Design review of a minibinder against a Cytophagaceae SRPBCC family protein

Target, an SRPBCC family protein from Cytophagaceae: MPSFRVETLINSPIDYVWALFDQDLLAKLSPPFPPISINRFDGCNKGDLVQLEIKLGFFSLYWDSEITEDFQGEDIIYFIDEGTRIPLGITNWKHHHILEKRNAQQTMVIDQISYSTSSKFLDILLYPLLWGMIIYRKPFYQSLLTLR

Starting binder: MTEEEKKKEFKRLGRKVIKAIEEGKNKEFDYYIDKIAELEKSMDVPDFDDKKQVMELLVEIYGN

All structures and outcomes here were computed rather than measured, so every effect on binding is a prediction.

1. F48I left the binder about as potent at binding the target as the starting design, by prediction. Binder F48, in the loop before helix 3, lay against target P2 and Y127. Isoleucine kept target P2 and traded Y127 for I124, suggesting that a smaller hydrophobic side chain could serve here. The starting sequence remained the working design.

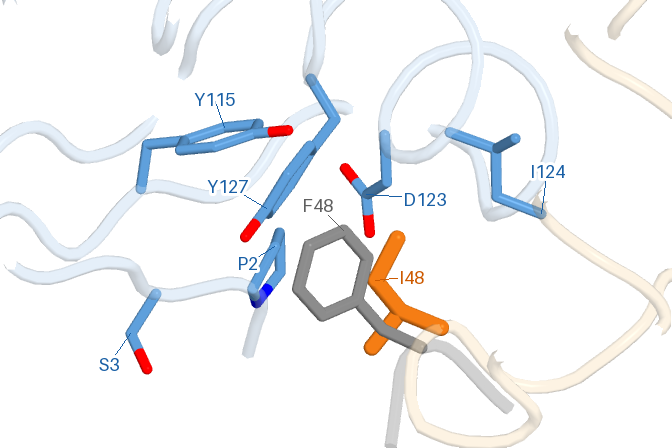
F48I near target P2, I124 and Y127, with the old side chain in gray, the new one in orange and target residues in blue. Dashes in these pictures mark polar contacts in a single prediction; a bond that most other predictions lack is treated as absent in the text.

2. The I36V and L58A mutant was predicted to perform far worse against the target than the working design. Binder I36 in helix 2 had rested on target F121, and binder L58 in helix 3 on target I124 and P128. The mutant could not be placed reliably on the target. Shortening both side chains may have loosened the hydrophobic packing, but their effects could not be separated. Neither edit was kept.

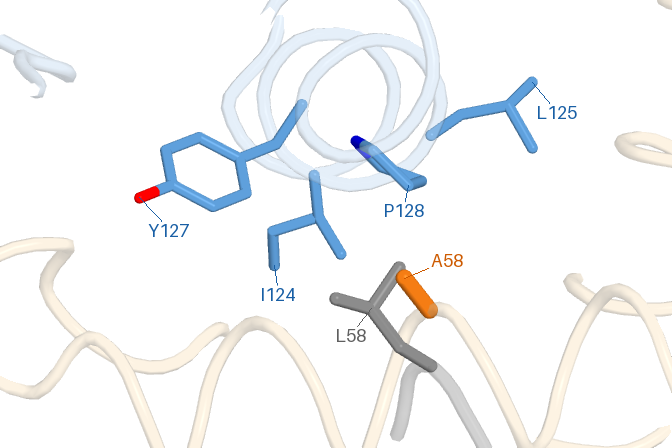
L58A beside target I124, L125, Y127 and P128.

3. Against the working design, the E40W mutant lost heavily on predicted affinity. Binder E40 in helix 2 had hydrogen-bonded to target S119 and to the backbone of target K120 and F121. A carboxylate suits the start of a helix, where backbone NH groups lack partners. Tryptophan cannot accept those bonds and is much bulkier, which probably explains why no dependable binding arrangement emerged. E40 stayed.

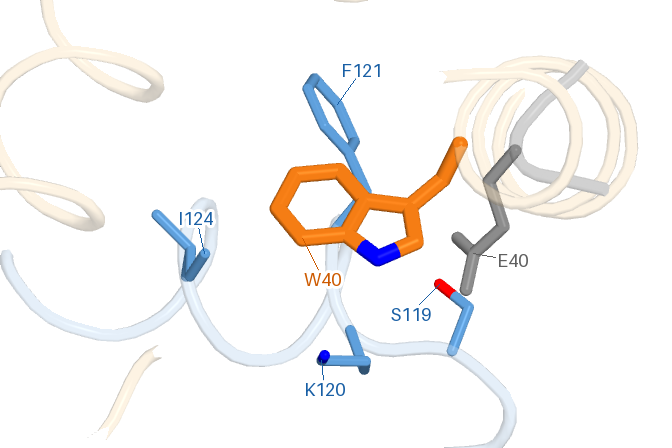
E40W laid onto the earlier design's pose, near target S119, K120 and F121.

4. The binder was modified through N26L, and its predicted affinity for the target rose. At the start of binder helix 2, N26 had only grazed target L61, whereas leucine settled against target F59 and L61. Replacing a polar amide with a hydrocarbon side chain plausibly let the binder cover more of this nonpolar patch. The mutant became the working design.

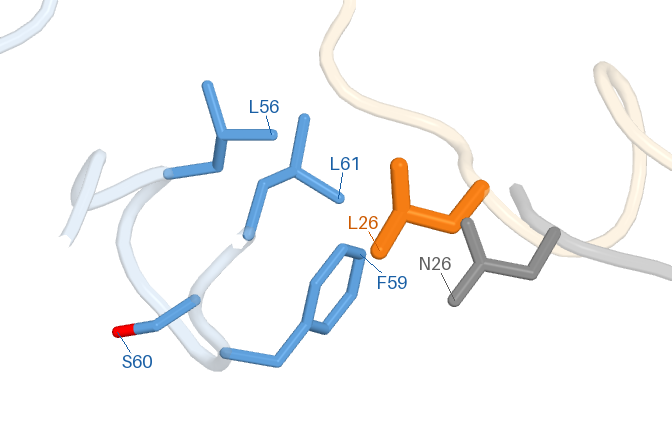
N26L with target L56, F59 and L61.

5. With E28D and I33N adopted, the target was expected to be held more tightly. Both sat in binder helix 2, where position 28 had no lasting target contact before or after. Binder I33 had leaned on target L122, while asparagine only brushed target S118 and L122, and binder F29 now reached L122. That repacking may have helped, though neither edit could be credited alone. Both were carried forward.

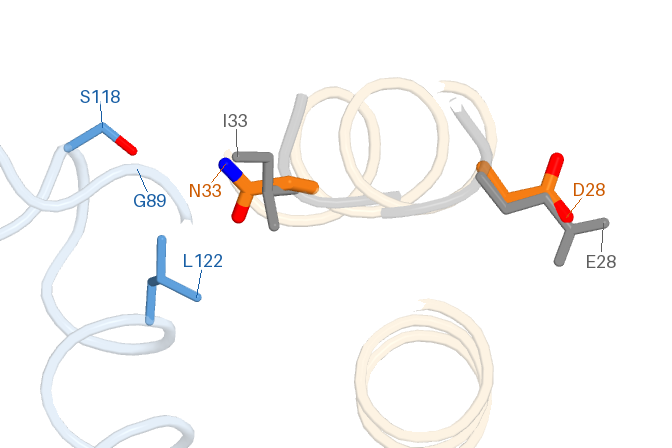
I33N and E28D, shown with target G89, S118 and L122.

6. I36V with I61V was predicted to render the binder far less potent at binding than the working design. Binder I36 in helix 2 and I61 in helix 3 had both met target F121, and I61 also met target L125. The mutant's placement was uncertain. Each edit removed just one carbon, hinting at a close fit around target F121. I36V had also featured in mutant 2, but neither mutant isolated it. The pair was dropped.

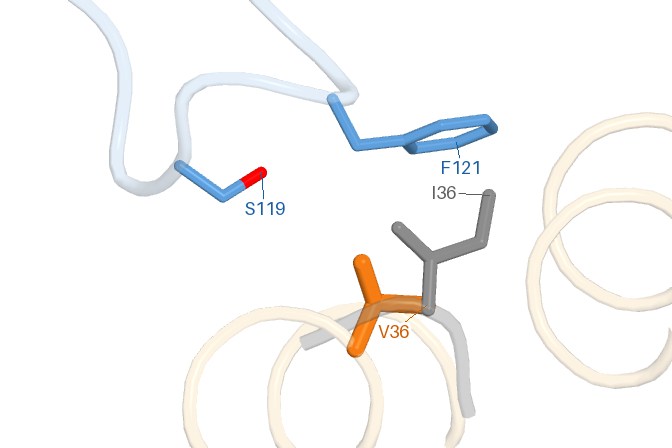
I36V next to target S119 and F121.

7. Against the target, the F29Y and Y62H form performed far worse in the predictions than the working design. Binder F29 in helix 2 had contacted target L88 and L122. Binder Y62 in helix 3 had lain on target P128 and hydrogen-bonded to the backbone of target L125. No reliable complex emerged. An added hydroxyl may sit poorly among leucines, and histidine may be too short for tyrosine's bond, but either edit could have been responsible. Neither was retained.

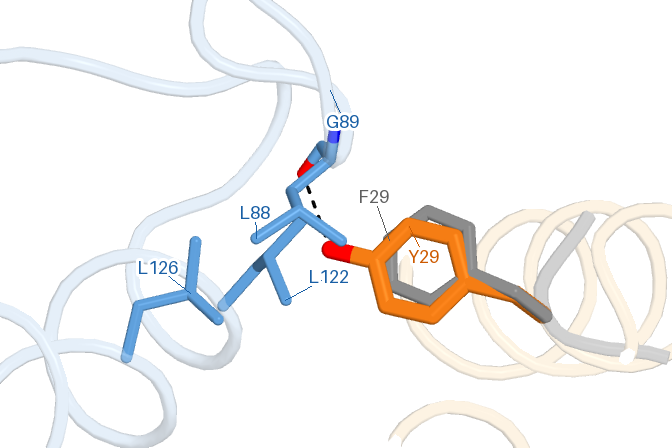
F29Y among target L88, G89, L122 and L126.

8. Compared with the working design, the L58R mutant lost by a wide margin on computed affinity. The leucine in binder helix 3 had fitted against target I124 and P128, and with arginine the binder found no convincing position. A long, charged side chain is costly to bury against such nonpolar residues, which was the likely difficulty. L58 was kept.

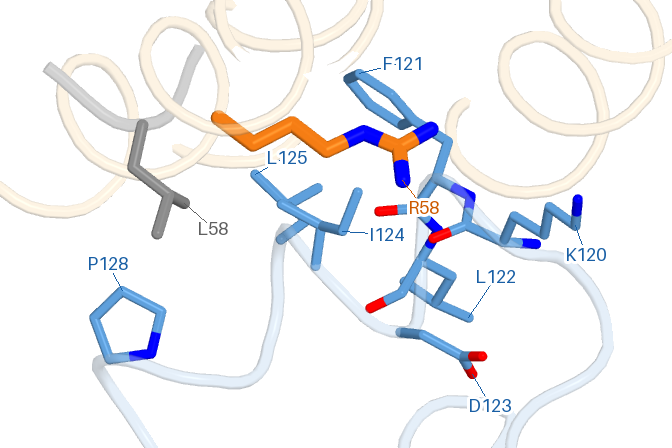
L58R overlaid on the earlier design's pose, near target I124, L125 and P128.

9. When the binder was modified through Y62E, its modelled affinity fell sharply. Near the end of binder helix 3, tyrosine had offered a ring to target P128 and a hydrogen bond to the backbone of target L125. The mutant's contacts could not be established. Charged glutamate has no ring and cannot donate a hydrogen bond to a backbone carbonyl, so it probably filled neither role. The edit was set aside.

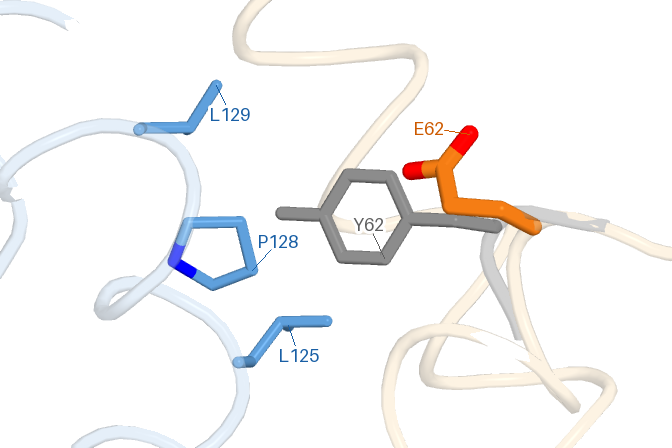
Y62E placed on the earlier design's pose, beside target L125, P128 and L129.

10. With G14Y in place, the target was predicted to be held far more weakly than by the working design. G14 in binder helix 1 had made only glancing contact with target F121 and L125. Tyrosine packed against target F121, but binder V17, I21 and L26 lost their contacts with target L125, L129 and L61, respectively. The large ring seemed to act as a wedge where glycine had allowed a close approach. G14 remained.

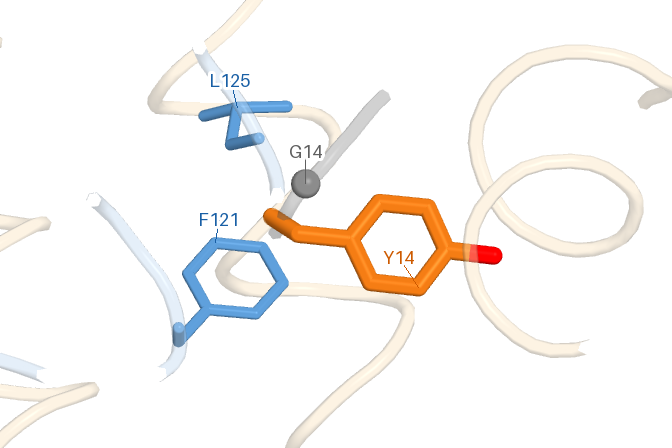
G14Y with target F121 and L125.

11. F48V with L58I made the binder far less potent at binding than the working design, according to the prediction. Binder loop position 48 still touched target P2, I124 and Y127, and position 58 in helix 3 still touched target I124 and P128. The contacts therefore did not explain the loss, and it could not be assigned to either edit. Both were discarded.

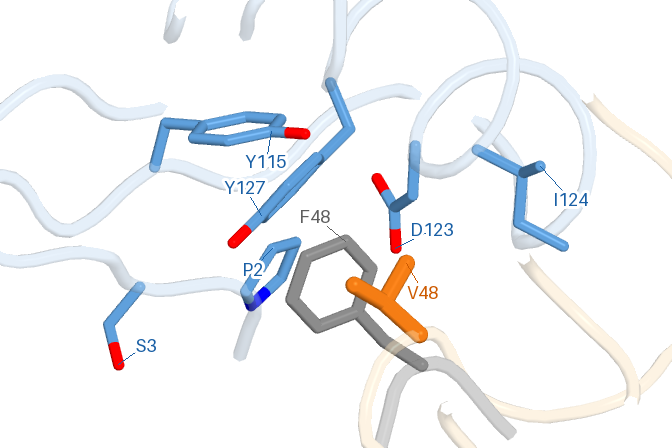
F48V near target P2, I124 and Y127.

12. The F10I and F48I form was computed to perform far worse against the target than the working design. Binder F10 in helix 1 had pressed on target F121, and binder loop residue F48 on target P2, I124 and Y127. The modelled complex was too uncertain to read. Because F48I alone had been about neutral, suspicion fell on losing the ring at position 10, although that earlier comparison used a different background. The working design was unchanged.

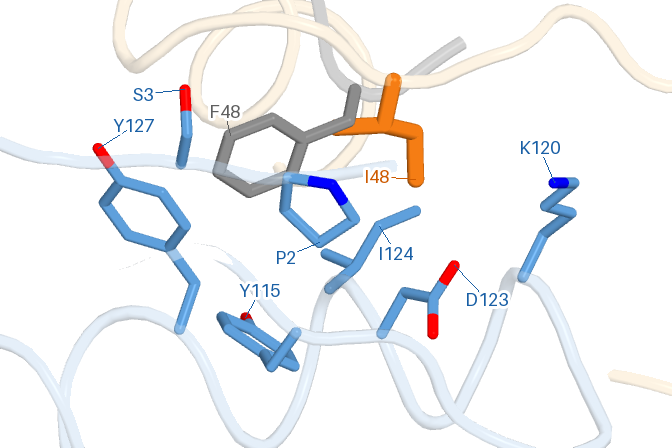
F48I shown with target P2, K120, I124 and Y127.

13. Against the working design, the E40N mutant lost a great deal of predicted affinity. Glutamate in binder helix 2 had hydrogen-bonded to target S119 and the backbone of target K120 and F121. Asparagine merely skimmed those residues, and binder F48 also lost contact with target I124. Taken with E40W, this suggested that the site needed glutamate's reach, its charge or both, and that polarity alone was not enough. The edit was not kept.

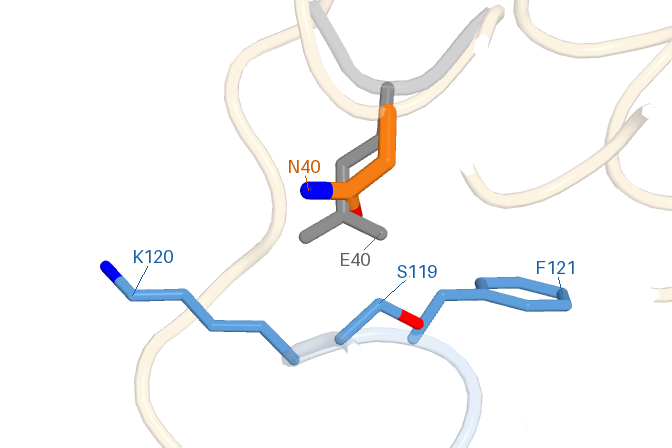
E40N beside target S119, K120 and F121.

14. The binder was modified through M43D, and its computed affinity rose. Position 43, in the loop after binder helix 2, had no persistent target contact with either side chain, but its neighbours changed partners. Binder F48 gained packing against target K120 and F121, and binder D49 formed a salt bridge with target K120. Meanwhile binder V45 let go of target K120 and F121, and binder F29 of target L122. Aspartate may have acted indirectly, by favoring a different loop arrangement. M43D joined the working design.

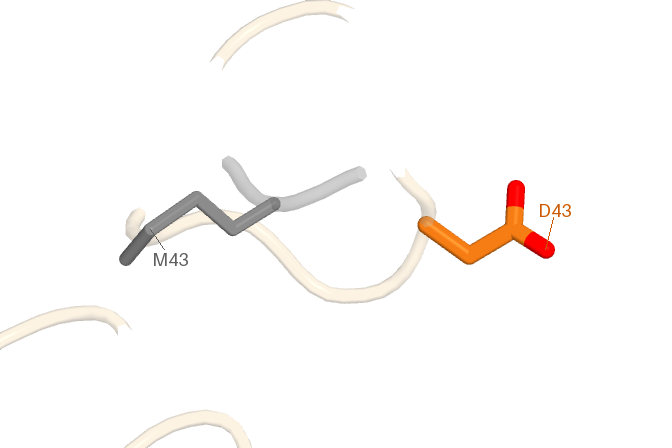
M43D with the old binder laid onto the new pose and no target residue near enough to draw.

15. Had I18N and K25V been adopted, the predicted hold on the target would have been far weaker. Binder I18 in helix 1 had sat against target L125, while K25 in the following loop had scarcely reached target F59. No trustworthy placement was found for the mutant. A polar amide facing target L125 was a plausible cause, but the edits were not separated here. The pair was left out.

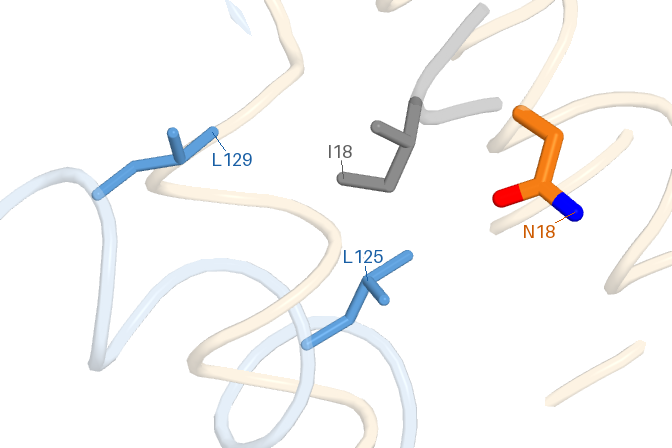
I18N superimposed on the earlier design's pose, near target L125 and L129.

16. F29E with N33E was expected to render the binder far less potent at binding than the working design. In binder helix 2, F29 had covered target L88, and N33 by this stage hydrogen-bonded to target S118. The mutant's binding geometry was unresolved. The edits removed an aromatic contact and put negative charges about a helical turn apart beside a largely nonpolar surface, and either change might have been costly. Neither was carried forward.

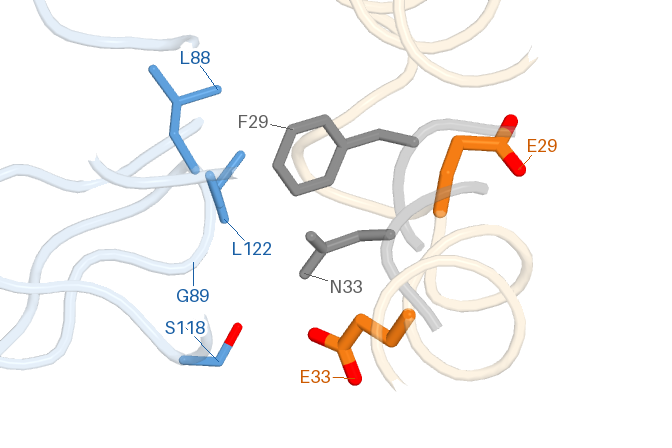
F29E and N33E laid onto the earlier design's pose, with target L88, G89, S118 and L122.

17. Against the target, the K25V and K35Q form was predicted to perform better than the working design. Binder loop residue K25 had lightly touched target F59, and valine made no sustained target contact. Nor did position 35 in binder helix 2, before or after. Elsewhere, binder L58 lost its contact with target I124. The contacts did not account for the gain, though the reduced positive charge may have mattered. Both edits were kept.

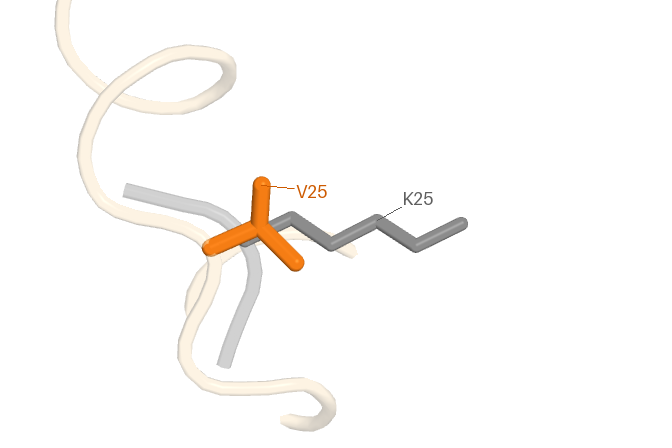
K25V, with no target residue close enough to be shown.

The best design overall was mutant 17, which carried K25V, N26L, E28D, I33N, K35Q and M43D. It was predicted to bind far better than the start, and its interface was modelled with confidence.

Final binder: MTEEEKKKEFKRLGRKVIKAIEEGVLKDFDYYNDQIAELEKSDDVPDFDDKKQVMELLVEIYGN

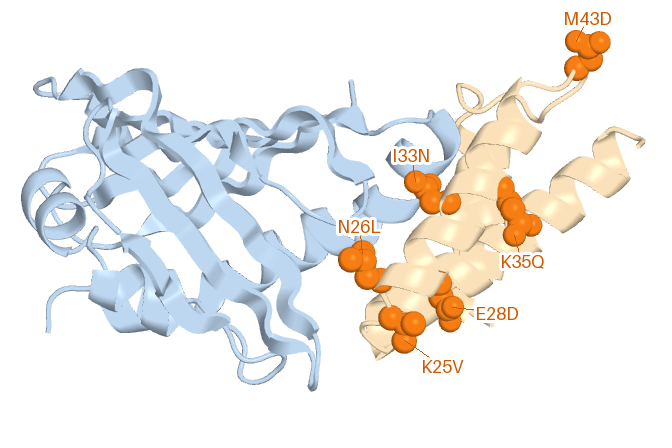
The whole final complex, with the target in pale blue, the binder in pale orange and side chains that differ from the start as orange spheres.

The predictions favored a close hydrophobic fit around the target's helical stretch from K120 to L129. In the final design, binder F10, I36, F48 and I61 surrounded target F121, and binder V17, I18 and I61 covered target L125. Binder F48 and V54 met target I124, binder L58 met target P128, and binder I21 and F29 extended the surface to target L88.

The clearest individual preferences in the binder were glutamate at 40, to bond with target S119 and the adjoining backbone; tyrosine at 62, to combine ring packing with a bond to the backbone of target L125; leucine over arginine at 58; and glycine over tyrosine at 14, where space appeared tight. Paired edits that trimmed or reshaped the hydrophobic side chains facing this target helix also fared badly, even when conservative, though individual blame remained uncertain.

Predicted gains came at the rim and away from direct contact. They included binder L26, although its packing on target F59 and L61 was not among the final contacts, and binder D43, which accompanied the salt bridge from binder D49 to target K120. The predictions thus favored varying edges and loops while preserving binder E40 and Y62, and avoiding added bulk, buried charge or lost packing in the hydrophobic center.